# Recognition of PdtaR by a minibinder

The target is PdtaR, a putative transcriptional regulatory protein from Clostridia; the sequence used may represent one domain of it.

Target sequence: MNQIMIIAGKETEKENLVGLLDCYSDSQILYASNSKQAKEIIASASPALIIINAPLPSESAQDLAIFMTQRTDAAVVVLLPESYRNIKEYSGEDYGILTLYKPFKRSEFDRTVKFAMAFESRIAKIQEKNKKLQKQLSEVRTVHRAKCLLIQHLQMTESQAHRYIEKHAMDCRKSKLEVANSILQTYHET

Starting 64-residue binder: MTKEERIKELMEELKELTKDENGPIFEVKGFDGEEWIFFMSKDNKEAFKVFLELLELNGWEYKQ

This is the structural model for those sequences.
Amino acid sequence: MNQIMIIAGKETEKENLVGLLDCYSDSQILYASNSKQAKEIIASASPALIIINAPLPSESAQDLAIFMTQRTDAAVVVLLPESYRNIKEYSGEDYGILTLYKPFKRSEFDRTVKFAMAFESRIAKIQEKNKKLQKQLSEVRTVHRAKCLLIQHLQMTESQAHRYIEKHAMDCRKSKLEVANSILQTYHET
Amino acid sequence: MTKEERIKELMEELKELTKDENGPIFEVKGFDGEEWIFFMSKDNKEAFKVFLELLELNGWEYKQ
């Protein structure tokens, strides 16, 4: 279930924008009326999409959008007044922020959200693969440390330490990682 | 002045009158045959009047 955060000065603005997101009715809607609330939400939630209805009362929507790109993996869409078009300070292109200028076509909104969600999905898959690889690397490192302890403390060769871990994993029906962690605990290392 | 030219004039006037508006949302079939999303309040009487004229020229209705 995807989470979509809407940042808008008034809750009625959020309700209006939810009406445009009918293709995403399975998504949980998170609402923030200001940057403080938005930052609190991302501390415990991971929205796939953040929509900012600019201008925000007494704060920069563009600064908040940039913050969100730097602190989350969410796709960020900003709905800007037409008067902001061509103002260099409000360009979000270098940060990967998608911008729509009000008023806008329904087809432009739908396409922008669809692209944002597809892009976020691709990033999430890359992050999942990266996390898996980091876990595998950590496991290899842990087994290596355990072998080093067996060599150091029990005077094993590398081959002997390798076979020891394999044999105990097999005999105890445990992973090599579980056996390695037991060895680390035995010699008071974690 | 062509109908299309009048529509463009009204669209530009509406953009100016609503430049600070964040809602409510009105969905309307626009001057180019696409559905447009306008952000304005009925309480903005001048903008809403221009909006209604724009819809009348196109023979279209809005949804809020």

The site includes a target helix bearing E13, N16, L17 and L20, the neighbouring N53 and P55, a patch around E82, and the stretch from K102 to S107. The binder presents two strands and the loop preceding them. Its second strand forms backbone hydrogen bonds from E35 to target R106 and from I37 to target F104.

All structures, and the binding outcomes judged from them, are computed rather than measured. Each mutant is compared with the parent sequence, the best design so far, and its mutations are carried forward only if it improves on that parent.

## Mutant 1

Relative to the parent sequence, F38→Y with F39→E makes the predicted interaction much weaker. In the parent, binder F38 rests against target P103, and binder F39 against target L17, K102 and F104. The mutant has no reliable modelled pose. Placing a carboxylate in this largely nonpolar setting is a plausible cost, although the tyrosine may contribute.

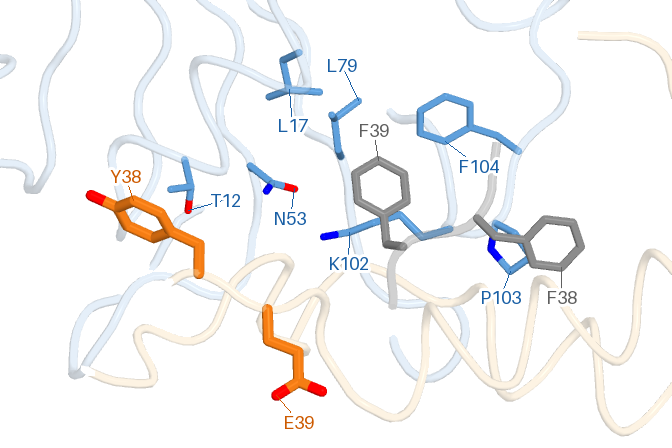
F39→E and F38→Y, overlaid on the parent's pose near target L17, P103 and F104, with old side chains gray, new ones orange and target residues blue. In every panel, a dashed line is a polar contact in that particular model; only those that persist from model to model count as bonds in the text.

## Mutant 2

Taken together, N22→S, I25→P, E27→V and M40→A seem neutral for predicted binding. Binder S22 keeps the backbone hydrogen bond to target N53 but gives up the asparagine's bonds to target P55 and K102. Binder P25 retains the isoleucine's contacts with target N16 and L20, adding L17 and a backbone bond to N16. Gains and losses may cancel, and the parent stays.

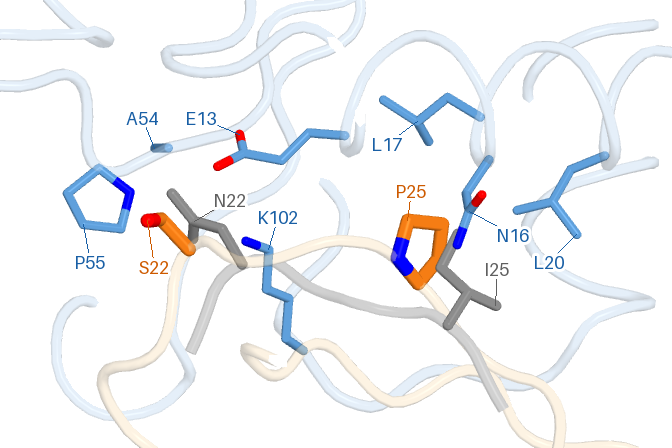
N22→S and I25→P beside target E13, N16, L20 and P55.

## Mutant 3

The combination G23→S, I25→Q, E27→Q and F39→W appears to impair modelled binding severely. Binder Q25 hydrogen-bonds to the backbone of target N16 but loses the isoleucine's contact with target L20. Binder W39 keeps the phenylalanine's partners and reaches target N53, while binder N22 stops packing against target E13 and N53. The larger ring may disturb the adjoining loop.

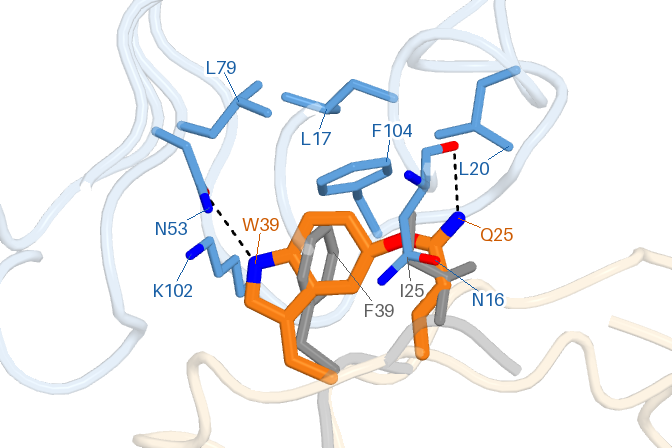
F39→W and I25→Q among target N16, L20, N53 and F104.

## Mutant 4

The K19→N, I37→P mutant is predicted to bind far less strongly. Binder P37 still touches target L20, F104 and R106, but the backbone pairing with F104 is gone. Proline has no amide hydrogen to donate, which probably explains much of the loss. New hydrogen bonds from binder N19 and D20 to target S83 do not compensate.

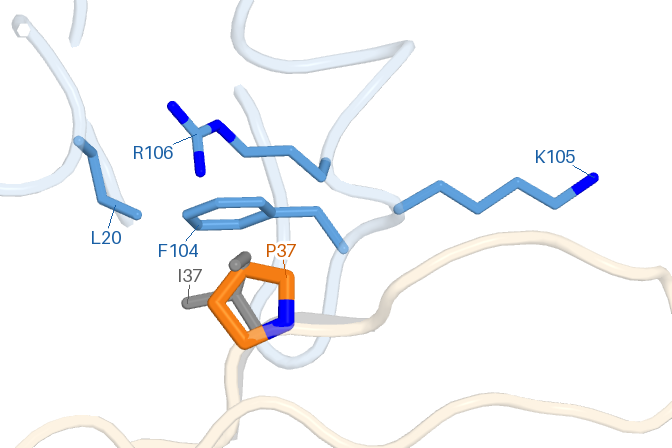
I37→P facing target L20, F104 and R106.

## Mutant 5

Against the parent sequence, I25→L, W36→T, I37→V and F38→L make the computed interaction much weaker. No dependable pose emerges. The parent's W36 lies across target P103, F104 and K105, and its F38 also covers P103. Shrinking three consecutive strand residues plausibly removes too much nonpolar surface, but their separate effects are unresolved.

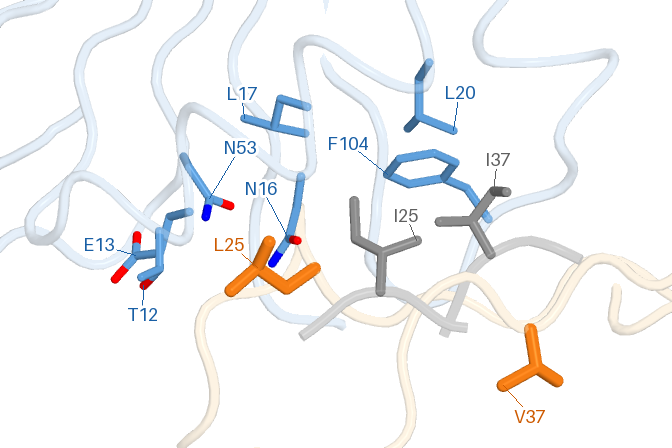
I37→V and I25→L, overlaid on the parent's pose near target N16, L20 and F104.

## Mutant 6

N22→S with L55→V seems to help predicted binding. Binder S22 hydrogen-bonds to target E13 and keeps the backbone bond to target N53, giving up the asparagine's bonds to target P55 and K102. Binder position 55 has no persistent target contact either way, and the salt bridge from binder D32 to target K105 disappears. A short hydroxyl side chain may suit the loop, but serine also occurs in the neutral mutant 2, so it cannot take sole credit. This mutant becomes the parent sequence.

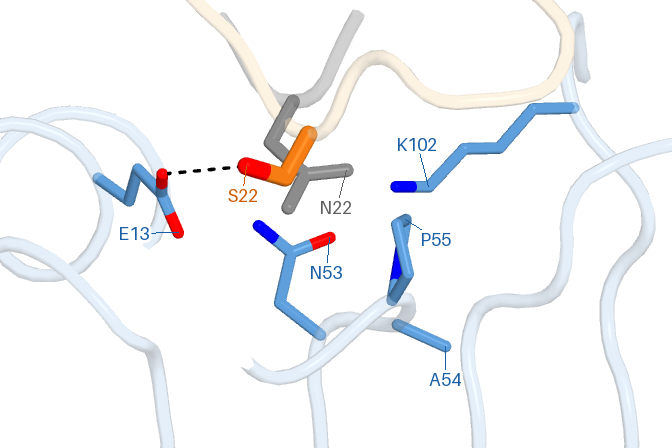
N22→S near target E13, N53 and K102.

## Mutant 7

T2→S with E27→P appears to impair modelled binding. Binder position 2 stays clear of the target, while position 27 loses only glancing contacts with target L20 and R106. These contacts explain little; proline may instead distort the binder's first strand.

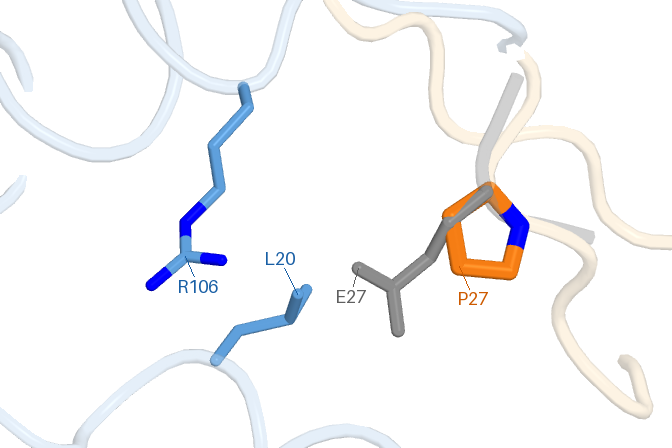
E27→P opposite target L20 and R106.

## Mutant 8

The mutant carrying K19→R, E21→D, E35→V and F39→L is expected to bind far less strongly. Binder V35 keeps its backbone pairing with target R106, L39 still meets target K102 and F104, and positions 19 and 21 remain peripheral. The contacts do not account for the drop, though leucine may fill the space less well than a flat ring.

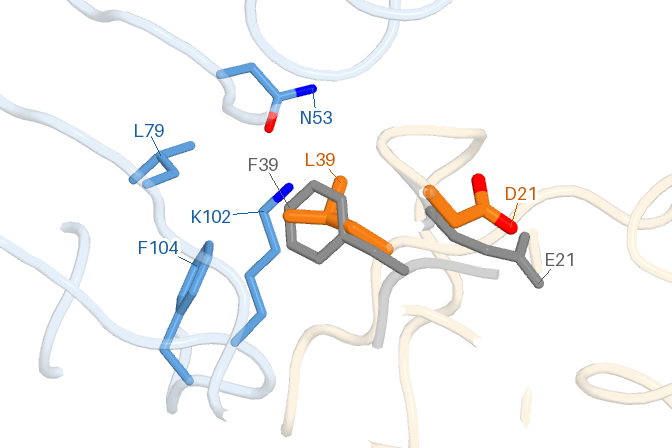
F39→L and E21→D with target N53, K102 and F104.

## Mutant 9

Compared with the parent, K15→R, E21→D, E27→A and F39→Y make the predicted interaction much weaker. Binder R15 gains a salt bridge to target E82, and Y39 adds target N53 to the phenylalanine's contacts. Burying the tyrosine hydroxyl could be costly, but E21→D is shared with mutant 8 and is also a candidate.

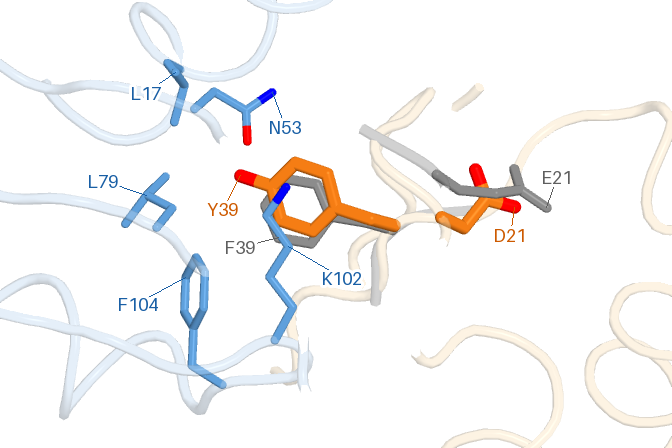
F39→Y and E21→D with target N53, K102 and F104.

## Mutant 10

As a set, K15→L, P24→I, I25→P and Q64→N seem to help predicted binding. Binder I24 packs against target E13 and N16, where proline only grazed N16. Binder P25 adds target L20, and binder N64 hydrogen-bonds to target N16. Binder L15 keeps target E82 but releases P103.

The loop also resettles: the backbone of binder S22 now bonds to target K102, and that of binder G23 takes over the bond to target N53. Fuller coverage of the target helix is a likely benefit, though no mutation is isolated. All four enter the parent sequence.

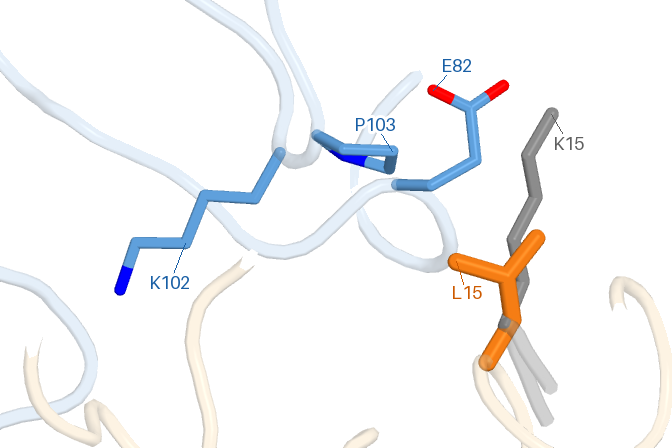
K15→L beside target E82, K102 and P103.

## Mutant 11

The combination E21→K, I24→L, E35→K and F38→L appears to impair modelled binding severely. The mutant cannot be placed with confidence. It alters the binder's packing against target E13, N16 and P103, and swaps two acids for lysines near a surface bearing target K102, K105 and R106. Poorer fit and charge repulsion are both possible.

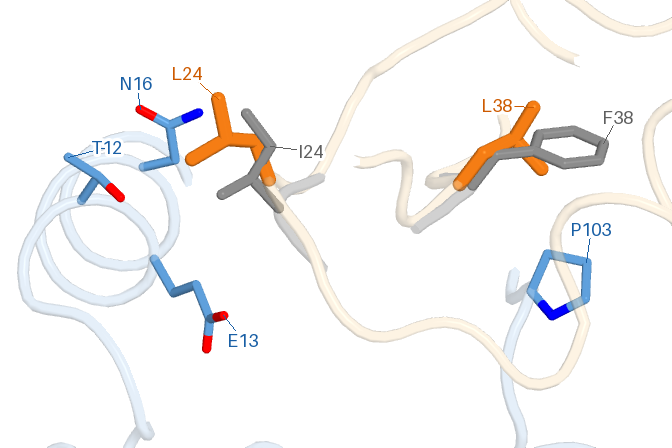
I24→L and F38→L near target E13, N16 and P103.

## Mutant 12

The D20→E, G23→K, E27→D, I37→T mutant is predicted to bind far less strongly. Its pose is uncertain. Threonine brings a hydroxyl to where binder I37 meets target L20 and F104. Lysine replaces binder G23, whose flexibility may let the loop backbone reach target N53. Either could be responsible.

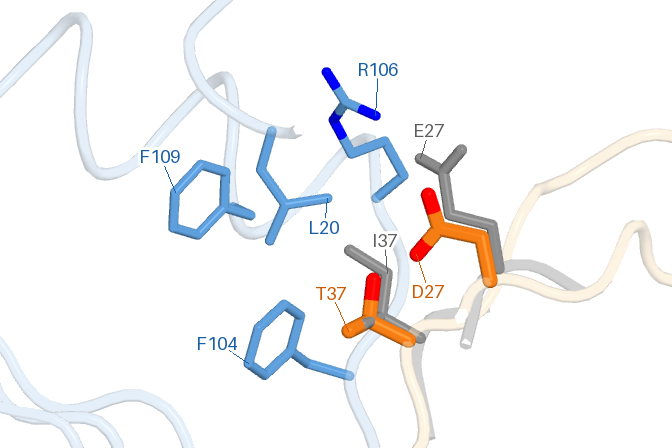
I37→T and E27→D near target L20, F104 and R106.

## Mutant 13

Relative to the parent sequence, L15→D with E27→I leaves the computed interaction about equally strong. Binder D15 keeps contact with target E82 and adds hydrogen bonds to the backbone of E82 and S83. Binder I27 lacks the salt bridge that E27 makes to target R106 in this parent, and binder N64 loses its bond to target N16. These changes may offset each other; the parent stays.

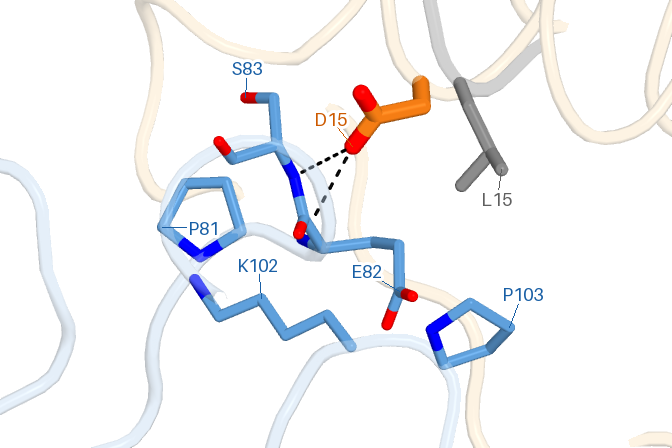
L15→D beside target E82 and S83.

## Mutant 14

E27→T with I37→V seems to make little difference to predicted binding. Binder T27 forgoes the salt bridge to target R106. Binder V37 no longer reaches target L20 but preserves the backbone pairing and packing with target F104. Valine, like isoleucine, is branched and well suited to strands, which may explain the tolerance. Neither mutation is retained.

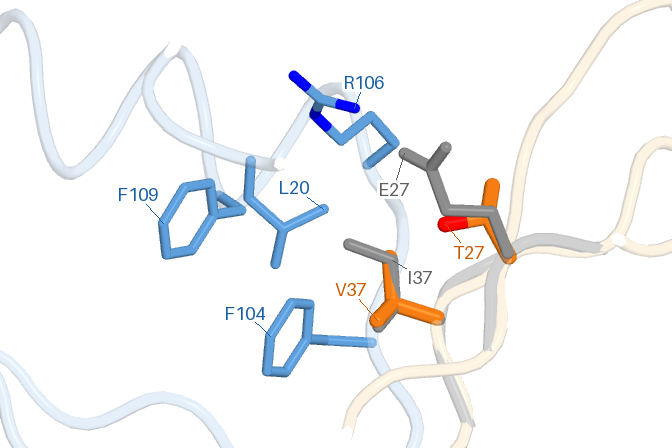
I37→V and E27→T opposite target L20, F104 and R106.

## Mutant 15

Together, S22→Y, P25→E, E27→I and E35→L appear to impair modelled binding severely. No convincing pose is found. Tyrosine may be too bulky where binder S22 sits among target E13, N53 and K102, and glutamate puts a charge beside target L20. E27→I is a less likely cause, being tolerated in mutant 13.

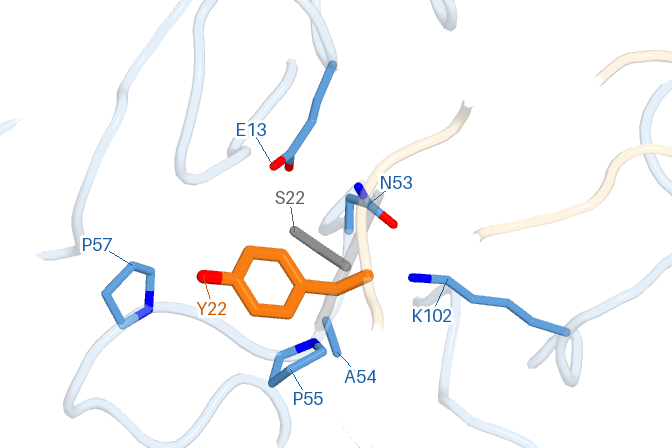
S22→Y among target E13, N53, P55 and K102.

## Mutant 16

The mutant with E21→D, P25→E, E35→L and I37→V is expected to bind far less strongly. Binder L35 and V37 maintain the strand pairing. Binder E25 hydrogen-bonds to target N16 but abandons L20, and the loop loses its backbone bonds to target N53 and K102. As in mutant 3, a polar residue at binder position 25 may be a poor exchange for nonpolar packing.

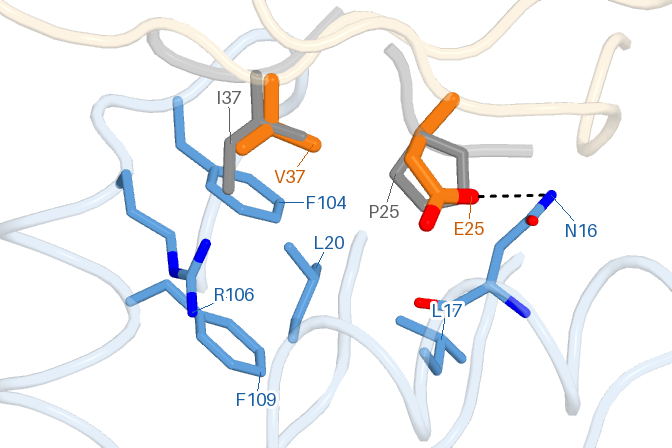
I37→V and P25→E near target N16, L20 and F104.

## Mutant 17

Against the parent, K19→Q, E21→V, G23→N and I24→A make the predicted interaction much weaker. Binder Q19 gains a hydrogen bond to target S83, and N23 keeps the backbone bond to target N53. However, binder A24 loses target N16, and binder S22 loses target N53 and K102. Reduced helix coverage and an altered loop may both contribute.

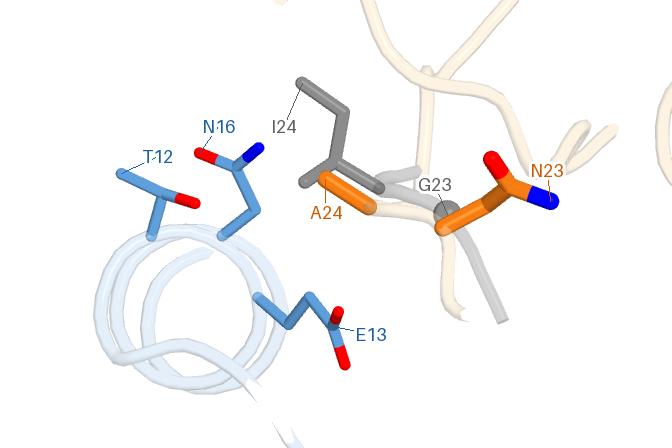
I24→A and G23→N beside target T12, E13 and N16.

## What the target wants from a binder

The best design is mutant 10, which carries K15→L, N22→S, P24→I, I25→P, L55→V and Q64→N. It has a confidently modelled interface and is predicted to bind far better than the starting design.

Final sequence: MTKEERIKELMEELLELTKDESGIPFEVKGFDGEEWIFFMSKDNKEAFKVFLELVELNGWEYKN

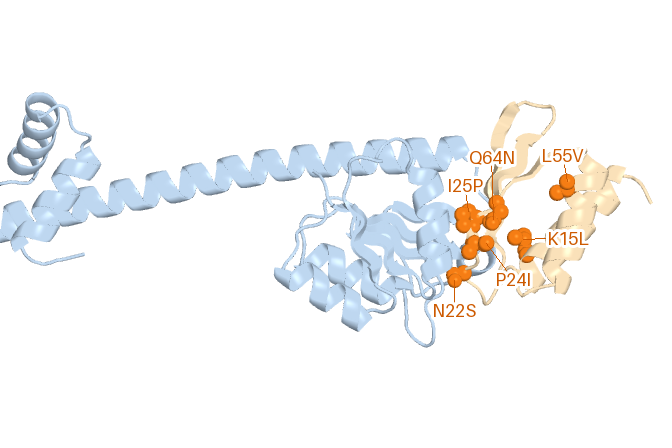
The final complex, with the target pale blue, the binder pale orange and side chains that differ from the start as orange spheres.

The predictions favor a binder strand that pairs with target F104 and R106 through positions 35 and 37. Position 37 suits isoleucine and can tolerate valine, while aromatic W36, F38 and F39 cover target K102 to K105. Every mutant replacing one of these rings fares much worse, though always alongside other mutations.

Against the target helix, the models favor nonpolar I24 and P25, preceded by small S22 and G23, whose backbones reach target K102 and N53. Binder positions 15 and 27 are more permissive, and the salt bridge to target R106 appears dispensable.

The predictions disfavor proline at binder positions 27 and 37, polar side chains at 25, 37 and 39, and bulk at 22 and 23. They also suggest keeping binder K19, E21 and E35, whose replacements occur only in much poorer mutants, for reasons the contacts leave unclear.